# Side-chain swaps in a minibinder against a putative pre-16S rRNA nuclease

The target is a bacterial putative pre-16S rRNA nuclease.

Target sequence: MTITPPGTSSGRILGIDPGERRVGLALSDPLGIIAQPLAVLDRRRGDFLERLRAALDDNEVTRVVIGLPVSLSGHEGAAARRARALGETVATEIQIPVEFHDERFTTTLAESALLEGDVRRHTRRAVRDKVAAALMLQGYLDGARRERP

Starting binder sequence: SLEEAIERLDALLRGATTALIKAMSLKDDPDLKRAAMKVFRKLYNLSKRAFKEMEAAFTPAVLSKKERKYFKFRKKQFKAYLKQLRKYLLAQ

The predicted pose of the binder on its target:
């Protein structure tokens, strides 16, 4: 059995916030409590999967969580289809478990607005992309903890 | 109520973690990093205080059996969360 419950397994969770060109990466601590920004990769580079595999191996990652950008109505547009296609590629080419995280109805919108006001004005695009990935992963980790009655 | 206190503590912890995530990403801007770390420290301390106040207010005598079980579960999570945040605070 290779299924590992969230927040209780050995190894780390890597969060992926897929943009059209740039892909933000974040990493959970070993206990699955705090997410941290990790890196930004360019998905148009020929070595994209090589770099992603290296990040997974270097950080002892055992599963991946990908942000799924759906509308509040549940409609999946081009961005959501790209996220799902990336998840499929990661699952098949790298052979690591992949889960999608839907952020439609969380307080993340308020946090994102605060982040965008501060980070966008004062930081480079690469920093913004990996912070967004970390906030996505943090929302996943927080949600998983709260679901146990 | 216990539920309101738990929601408030969850919000404080998320705010603290948001500030920490910002600070971790600002290695190239030490003034802005210091500002984000100040916010993190303040929210961490508020979270710690709110947790202690919640423990004091919601003893077994004032909770239903269902609430006691749930609070015991959430207390373990809050303690682990605060412990992890403290490591980042001390690592500066």
């Amino acid at each position: 059995m290779t299924i590992t419950p969230p927040g209780t397994s050995s190894g780390r969770i890597l969060g992926i916030d897929p943009g059209e060109r740039r892909v933000g990466l974040a990493l959970s601590d070993p206990l699955g409590i705090i997410a941290q920004p990790l890196a930004v990769l360019d998905r148009r580079r020929g070595d994209f999967l090589e770099r992603l595999r290296a990040a997974l191996d270097d950080n002892e990652v055992t599963r991946v969580v990908i942000g799924l950008p759906v509308s509040l109505s549940g409609h999946e547009g081009a961005a959501a289809r790209r996220a799902r296609a990336l998840g499929e590629t990661v699952a098949t080419e790298i052979q690591i478990p992949v889960e999608f995280h839907d952020e439609r109805f969380t307080t993340t919108l308020a946090e994102s607005a605060l982040l965008e006001g501060d980070v966008r004005r004062h930081t480079r695009r690469a920093v913004r992309d990996k912070v967004a990935a970390a906030l996505m992963l943090q929302g996943y980790l927080d949600g998983a903890r709260r679901e146990r009655p | 109520s216990l539920e309101e206190a738990i929601e408030r503590l969850d919000a404080l912890l998320r705010g603290a973690t948001t500030a920490l995530i910002k600070a971790m990403s600002l290695k190239d801007d030490p003034d802005l990093k210091r500002a984000a770390m100040k916010v993190f420290r303040k929210l961490y301390n508020l979270s710690k205080r709110a947790f202690k106040e919640m423990e004091a207010a919601f003893t077994p005598a004032v909770l239903s059996k269902k609430e006691r079980k749930y609070f015991k579960f959430r207390k373990k999570q809050f303690k682990a969360y605060l412990k992890q945040l403290r490591k980042y605070l001390l690592a500066q």

Every structure and outcome described here comes from computational prediction, and none has been measured.

## Round 1: Ser25→Ala

The starting binder is the first template, and its Ser25, in helix 1, only grazes the target's Pro37, Val127 and Val131. With alanine there, the design is far superior by the score and becomes the template.

Ala25 rests against the target's Pro37, which binder Ile21 no longer touches, and binder Leu26 gains contact with the target's Val127. Alanine probably suits this nonpolar patch because it stays small, has no hydroxyl to desolvate and favors a helix.

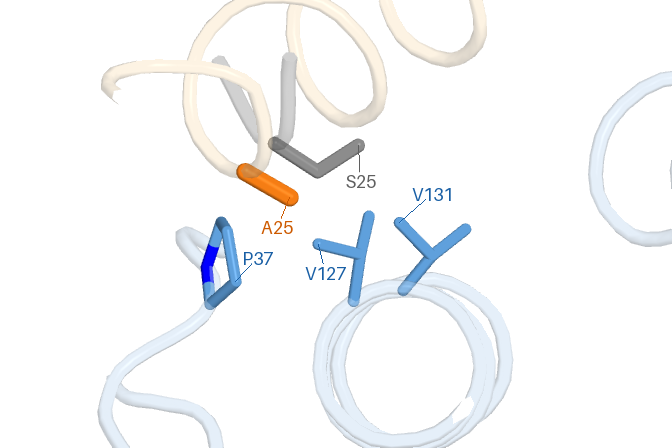
Ser25→Ala, with the old side chain in gray, the new one in orange and target residues Pro37, Val127 and Val131 in blue. Dashes in these pictures mark polar contacts in a single prediction; a bond that most other predictions lack is treated as absent in the text.

## Round 2: Glu3→Trp

Tryptophan replaces Glu3, which lies early in the binder's helix 1 and makes no stable contact with the target. The variant is comparable by the score, so the template stands. Trp3 finds no lasting partner either, suggesting that a large aromatic surface adds little where it does not engage the target.

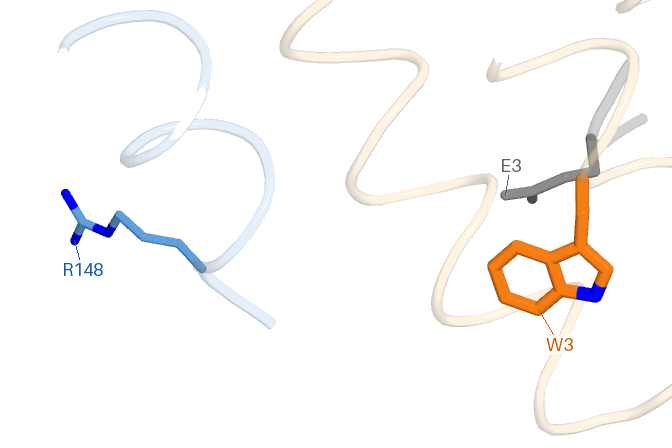
Glu3→Trp, shown with target Arg148.

## Round 3: Tyr70→Asp

Binder Tyr70, in helix 3, lies against the target's Arg148 and is swapped for aspartate. The score hardly separates the two designs, and the template is kept. Asp70 has no persistent target contact, although its charge could in principle pair with arginine. The tyrosine's contact therefore appears dispensable.

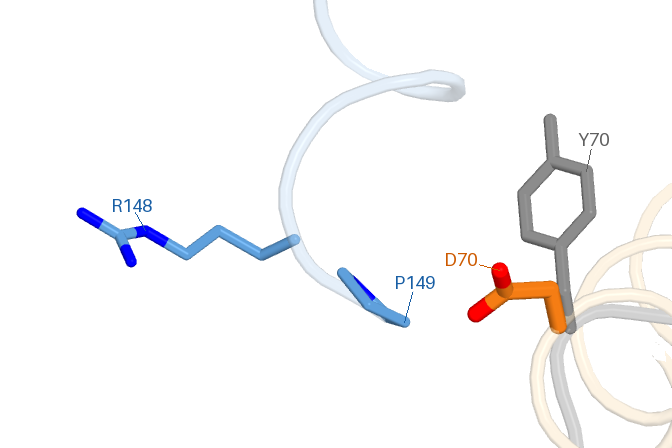
Tyr70→Asp, shown with target Arg148 and Pro149.

## Round 4: Gln84→Phe

This swap puts phenylalanine in place of helix 3's Gln84, which hydrogen bonds to the target's Asp29 and leans on its Leu31 and Ile33. By the score the variant is far inferior, and it is set aside.

Phe84 touches all of those target residues as well as Ile34, but the hydrogen bond is gone. Elsewhere, binder Ile21 regains target Pro37, and binder Arg74 is no longer close to target Arg146. The likely cost is a ring set against a carboxylate that has lost its polar partner.

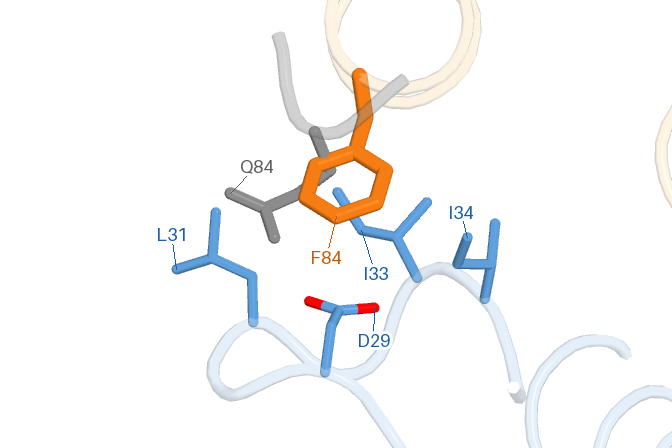
Gln84→Phe, shown with target Asp29, Leu31, Ile33 and Ile34.

## Round 5: Ala25→Gln

The template's Ala25, seated against the target's Pro37, becomes glutamine. The result is far inferior by the score, so alanine stays. No reliable binding pose is predicted, which leaves no new contacts to interpret. A long polar side chain may simply not fit where helix 1 approaches the target so closely.

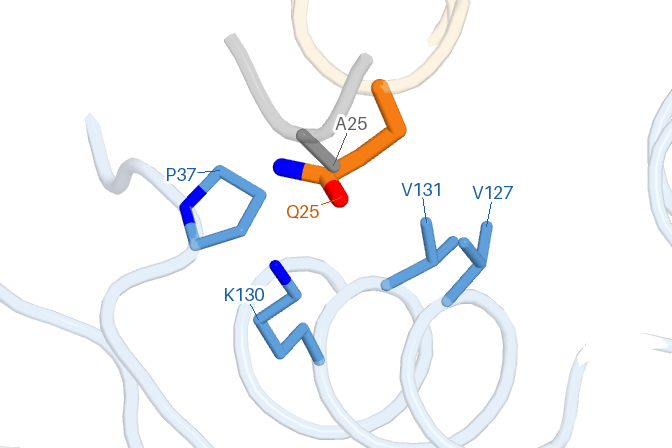
Ala25→Gln, shown with target Pro37, Val127, Lys130 and Val131.

## Round 6: Gln84→Glu

Glutamate replaces binder Gln84, the hydrogen-bond partner of the target's Asp29 and a neighbor of its Leu31 and Ile33. This design is inferior by the score and is not carried forward.

Glu84 contacts target Ile33 and Ile34 but brings a negative charge near Asp29. Binder Arg74 gains contact with target Arg146, and binder Tyr81 a hydrogen bond to target Asp142, without making up the difference. Neither glutamate nor phenylalanine can replace the amide as a hydrogen-bond donor, which plausibly accounts for both outcomes at this position.

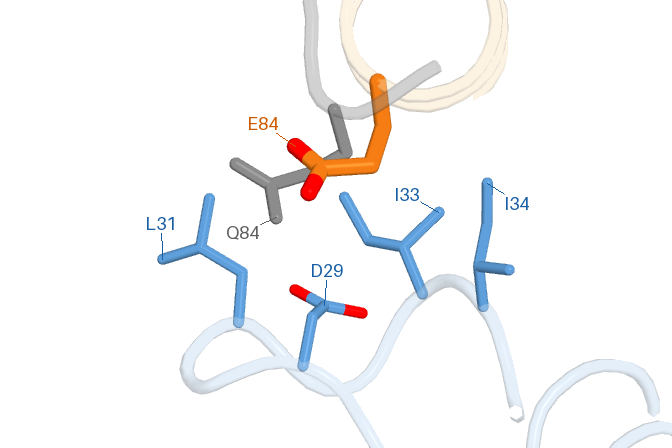
Gln84→Glu, shown with target Asp29, Leu31, Ile33 and Ile34.

## Round 7: Ala25→Leu

Here leucine takes the place of binder Ala25, whose methyl group meets the target's Pro37. By the score, the design is inferior by a wide margin, and the template is retained.

The prediction cannot place this binder with confidence. Since nonpolar leucine and polar glutamine both fare badly, size is the probable limit at position 25, with alanine preferred over serine among the small residues.

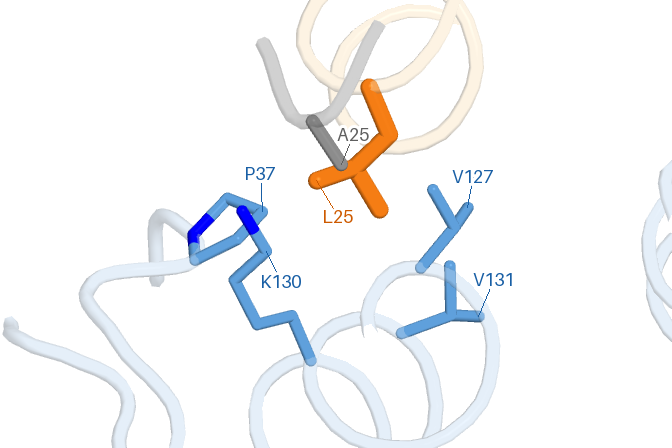
Ala25→Leu, shown with target Pro37, Val127, Lys130 and Val131.

## Round 8: Asp28→Glu

Asp28, in the binder loop after helix 1, brushes the target's Arg124 and is lengthened to glutamate. The variant is on a par with the template by the score and is not adopted.

Glu28 touches Arg124 just as lightly, so the same charge with more reach seems to offer little. A new hydrogen bond from binder Thr18 to target Glu111 and a contact between binder Val39 and target Leu114 bring no evident benefit.

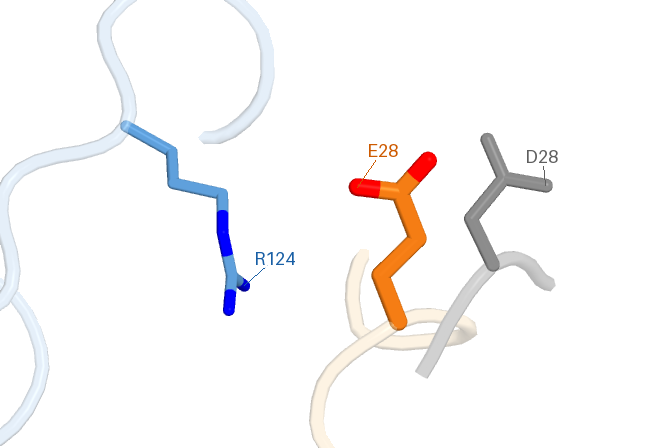
Asp28→Glu, shown with target Arg124.

## Round 9: Leu85→Tyr

In helix 3, binder Leu85 sits against the target's Ile34. Swapping it for tyrosine leaves the score essentially unchanged, and leucine is kept.

Tyr85 preserves the Ile34 contact while its neighbors adjust. Binder Tyr81 trades its hydrogen bond with target Gln138 for one with Asp142 and leaves target Arg145. Binder Gln84 loses target Leu31, and binder Phe73 gains target Arg146. Either large side chain apparently covers Ile34 adequately.

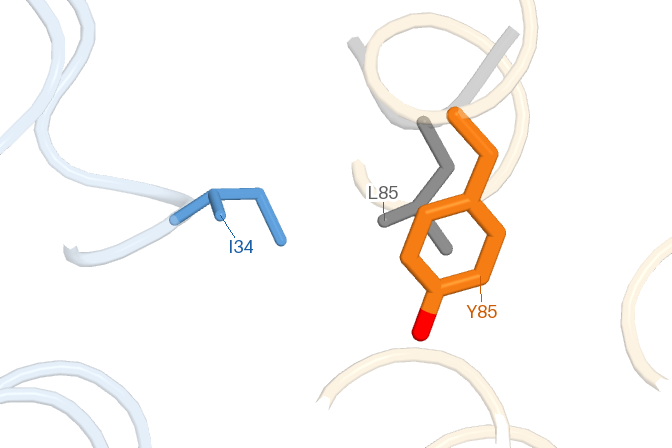
Leu85→Tyr, shown with target Ile34.

## Round 10: Ala80→Met

Methionine replaces Ala80, a helix 3 residue that only just reaches the target's Ile33. The two designs are about equal by the score, and the template carries on. Met80 makes fuller contact with Ile33, and binder Tyr81 adds a hydrogen bond to target Asp142. Binder Tyr81 and Gln84 already touch Ile33, so further coverage may be redundant.

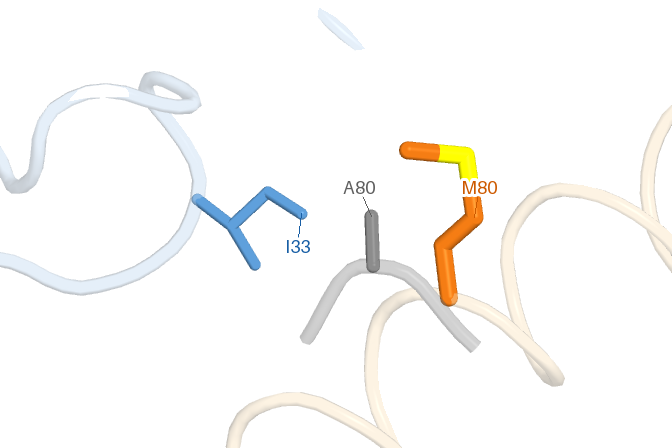
Ala80→Met, shown with target Ile33.

## Round 11: Ile21→Asp

Binder Ile21, in helix 1, nestles among Val131, Ala134, Leu135 and Gln138 on a target helix. Aspartate at this position proves far inferior by the score and is discarded.

No dependable pose emerges for the complex. The swap removes a branched hydrocarbon and would bury a charge against a largely nonpolar surface, which probably disrupts a central anchor.

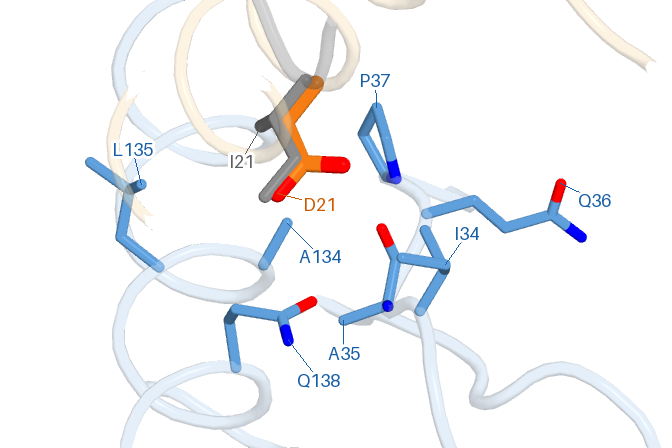
Ile21→Asp, with the variant laid onto the template's pose and shown with target residues including Pro37, Ala134, Leu135 and Gln138.

## Round 12: Tyr81→Asn

Asparagine replaces helix 3's Tyr81, which contacts the target's Ile33, Ile34 and Arg145 and hydrogen bonds to its Gln138. The score marks the variant as inferior, so tyrosine remains.

Asn81 retains only the Ile33 contact. It is presumably too short to do what tyrosine does, covering nonpolar surface with a ring while delivering a hydroxyl to a more distant partner.

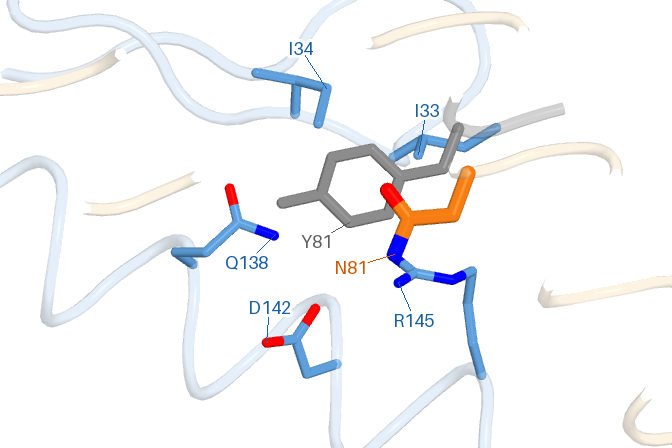
Tyr81→Asn, shown with target Ile33, Ile34, Gln138, Asp142 and Arg145.

## Round 13: Leu43→Gly

Leu43, in the binder's helix 2, has no sustained contact with the target and is reduced to glycine. The variant is superior by the score and takes over as the template.

Gly43 does not engage the target either, and the only change at the interface is that binder Lys22 loses contact with target Leu115. The contacts do not explain the gain. Glycine usually destabilizes helices, so the result should not be read as a general rule.

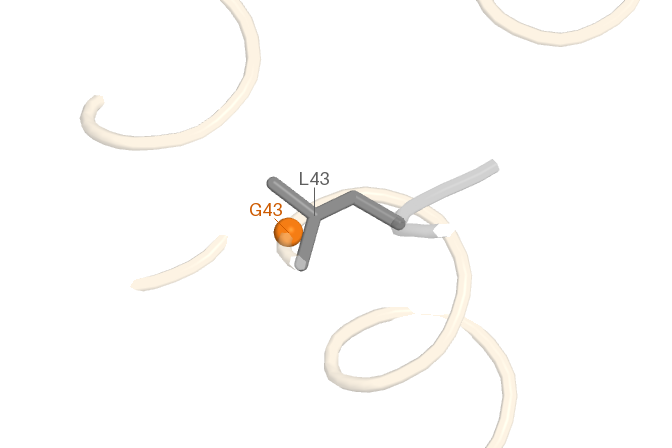
Leu43→Gly, with no target residue near enough to be drawn.

## Round 14: Arg74→Glu

This swap reverses the charge of binder Arg74, which lies in helix 3 and skims the target's Arg146. The outcome is inferior by the score, and arginine is retained.

Glu74 likewise makes only glancing contact with Arg146, and binder Arg14 no longer sits near that positive charge. Simple electrostatics would favor both changes, so the contacts leave this loss unexplained.

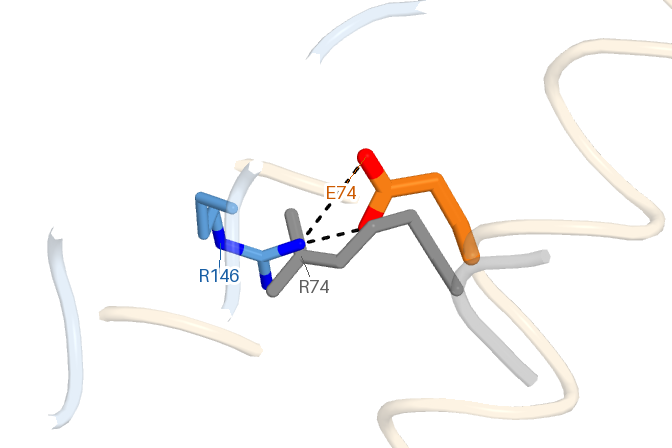
Arg74→Glu, shown with target Arg146.

## Round 15: Val39→Ala

Binder Val39, in helix 2, lacks a stable target contact in the template and is trimmed to alanine. Superior by the score, this design becomes the template.

Ala39 also has no consistent partner, but in helix 3, Tyr70 gains contact with target Arg148 and Phe73 with target Glu147. An indirect effect is plausible, perhaps through alanine's greater helix propensity or a small adjustment in how the binder's helices fit together.

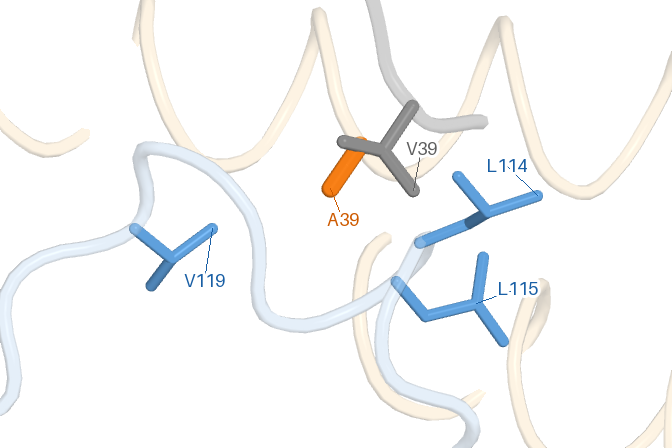
Val39→Ala, shown with target Leu114, Leu115 and Val119.

## Round 16: Lys22→Arg

Arginine replaces helix 1's Lys22, which forms a salt bridge with the target's Glu111 and touches its Val131. By the score there is little difference, and lysine stays.

Arg22 keeps target Val131 and adds Leu115, but lacks the salt bridge. Binder Arg14 gains target Thr108, while binder Phe73 loses target Glu147. These gains and losses may roughly cancel.

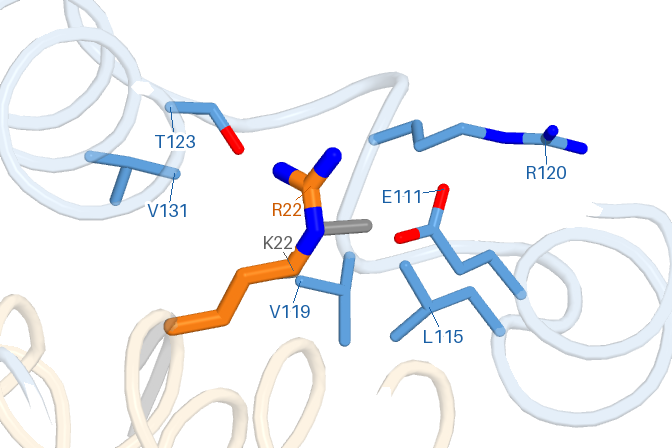
Lys22→Arg, shown with target residues including Glu111, Leu115 and Val131.

## Round 17: Phe73→Val

Binder Phe73, in helix 3, lies across Glu147, Arg148 and Pro149 at the end of the target chain. The valine variant is comparable by the score, leaving the template in place.

Val73 reaches only Pro149, and binder Tyr70 loses target Arg148. Broad coverage of this possibly mobile tail seems to contribute little.

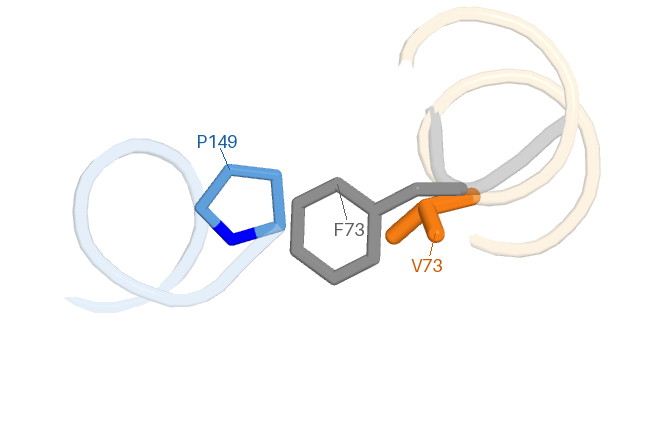
Phe73→Val, with the old binder laid onto the new pose and shown with target Pro149.

## Round 18: Phe73→Arg

The same Phe73, in contact with target Glu147, Arg148 and Pro149, is swapped for arginine. The design is about level with the template by the score and does not replace it.

Arg73 contacts target Arg148 and Pro149 and hydrogen bonds to the Arg148 backbone, while binder Tyr70 loses its contact there. Aromatic, branched and charged residues all fare similarly, which suggests a permissive position.

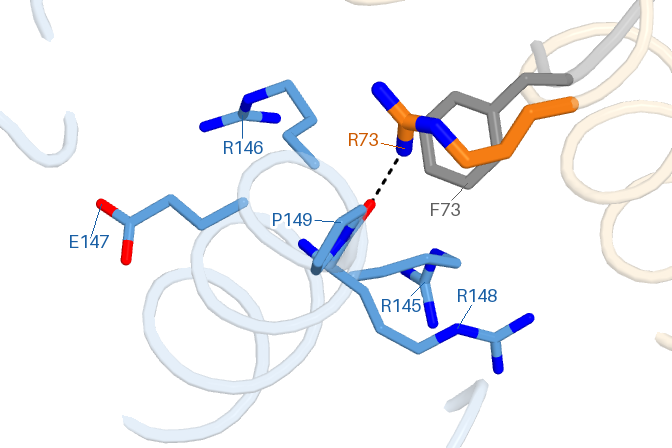
Phe73→Arg, shown with target Arg145, Arg146, Glu147, Arg148 and Pro149.

## The resulting design and what the predictions favor

The best design overall carries Ser25→Ala/Val39→Ala/Leu43→Gly. It is far superior to the starting binder by the score, and its interface is predicted with confidence.

Final binder sequence: SLEEAIERLDALLRGATTALIKAMALKDDPDLKRAAMKAFRKGYNLSKRAFKEMEAAFTPAVLSKKERKYFKFRKKQFKAYLKQLRKYLLAQ

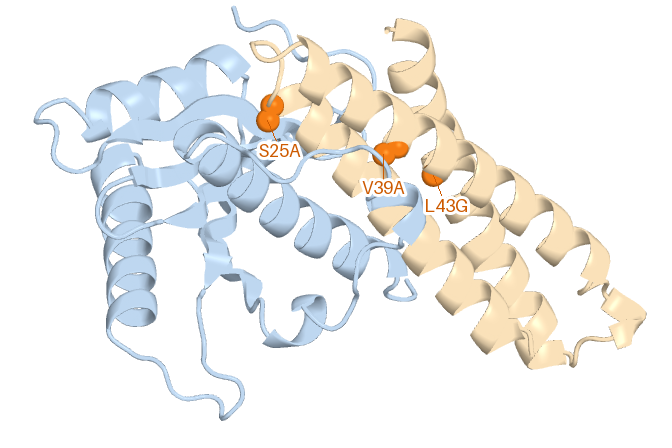
The whole final complex, with the target in pale blue, the binder in pale orange and the side chains that differ from the start as orange spheres.

The predictions favor an interface carried by binder helices 1 and 3. In helix 1, position 21 calls for a hydrophobic side chain such as isoleucine against the target's Val131 and Ala134, and position 25 for a small nonpolar one, alanine, against its Pro37. In helix 3, they favor tyrosine at 81, spanning target Ile33, Ile34 and Arg145 while bonding to Gln138, and glutamine at 84 as a neutral hydrogen-bond donor to target Asp29. Position 85 accepts leucine or tyrosine over target Ile34.

Binder positions 3, 22, 28, 70, 73 and 80 tolerate the swaps tried, with no predicted benefit even where contacts are added. The predictions also prefer Ala39 and Gly43 in helix 2, apparently for indirect reasons, and arginine over glutamate at 74 despite the target's nearby Arg146. At the heart of the interface, they argue against aspartate at 21, bulk at 25, a short polar residue at 81, and a nonpolar ring or negative charge at 84.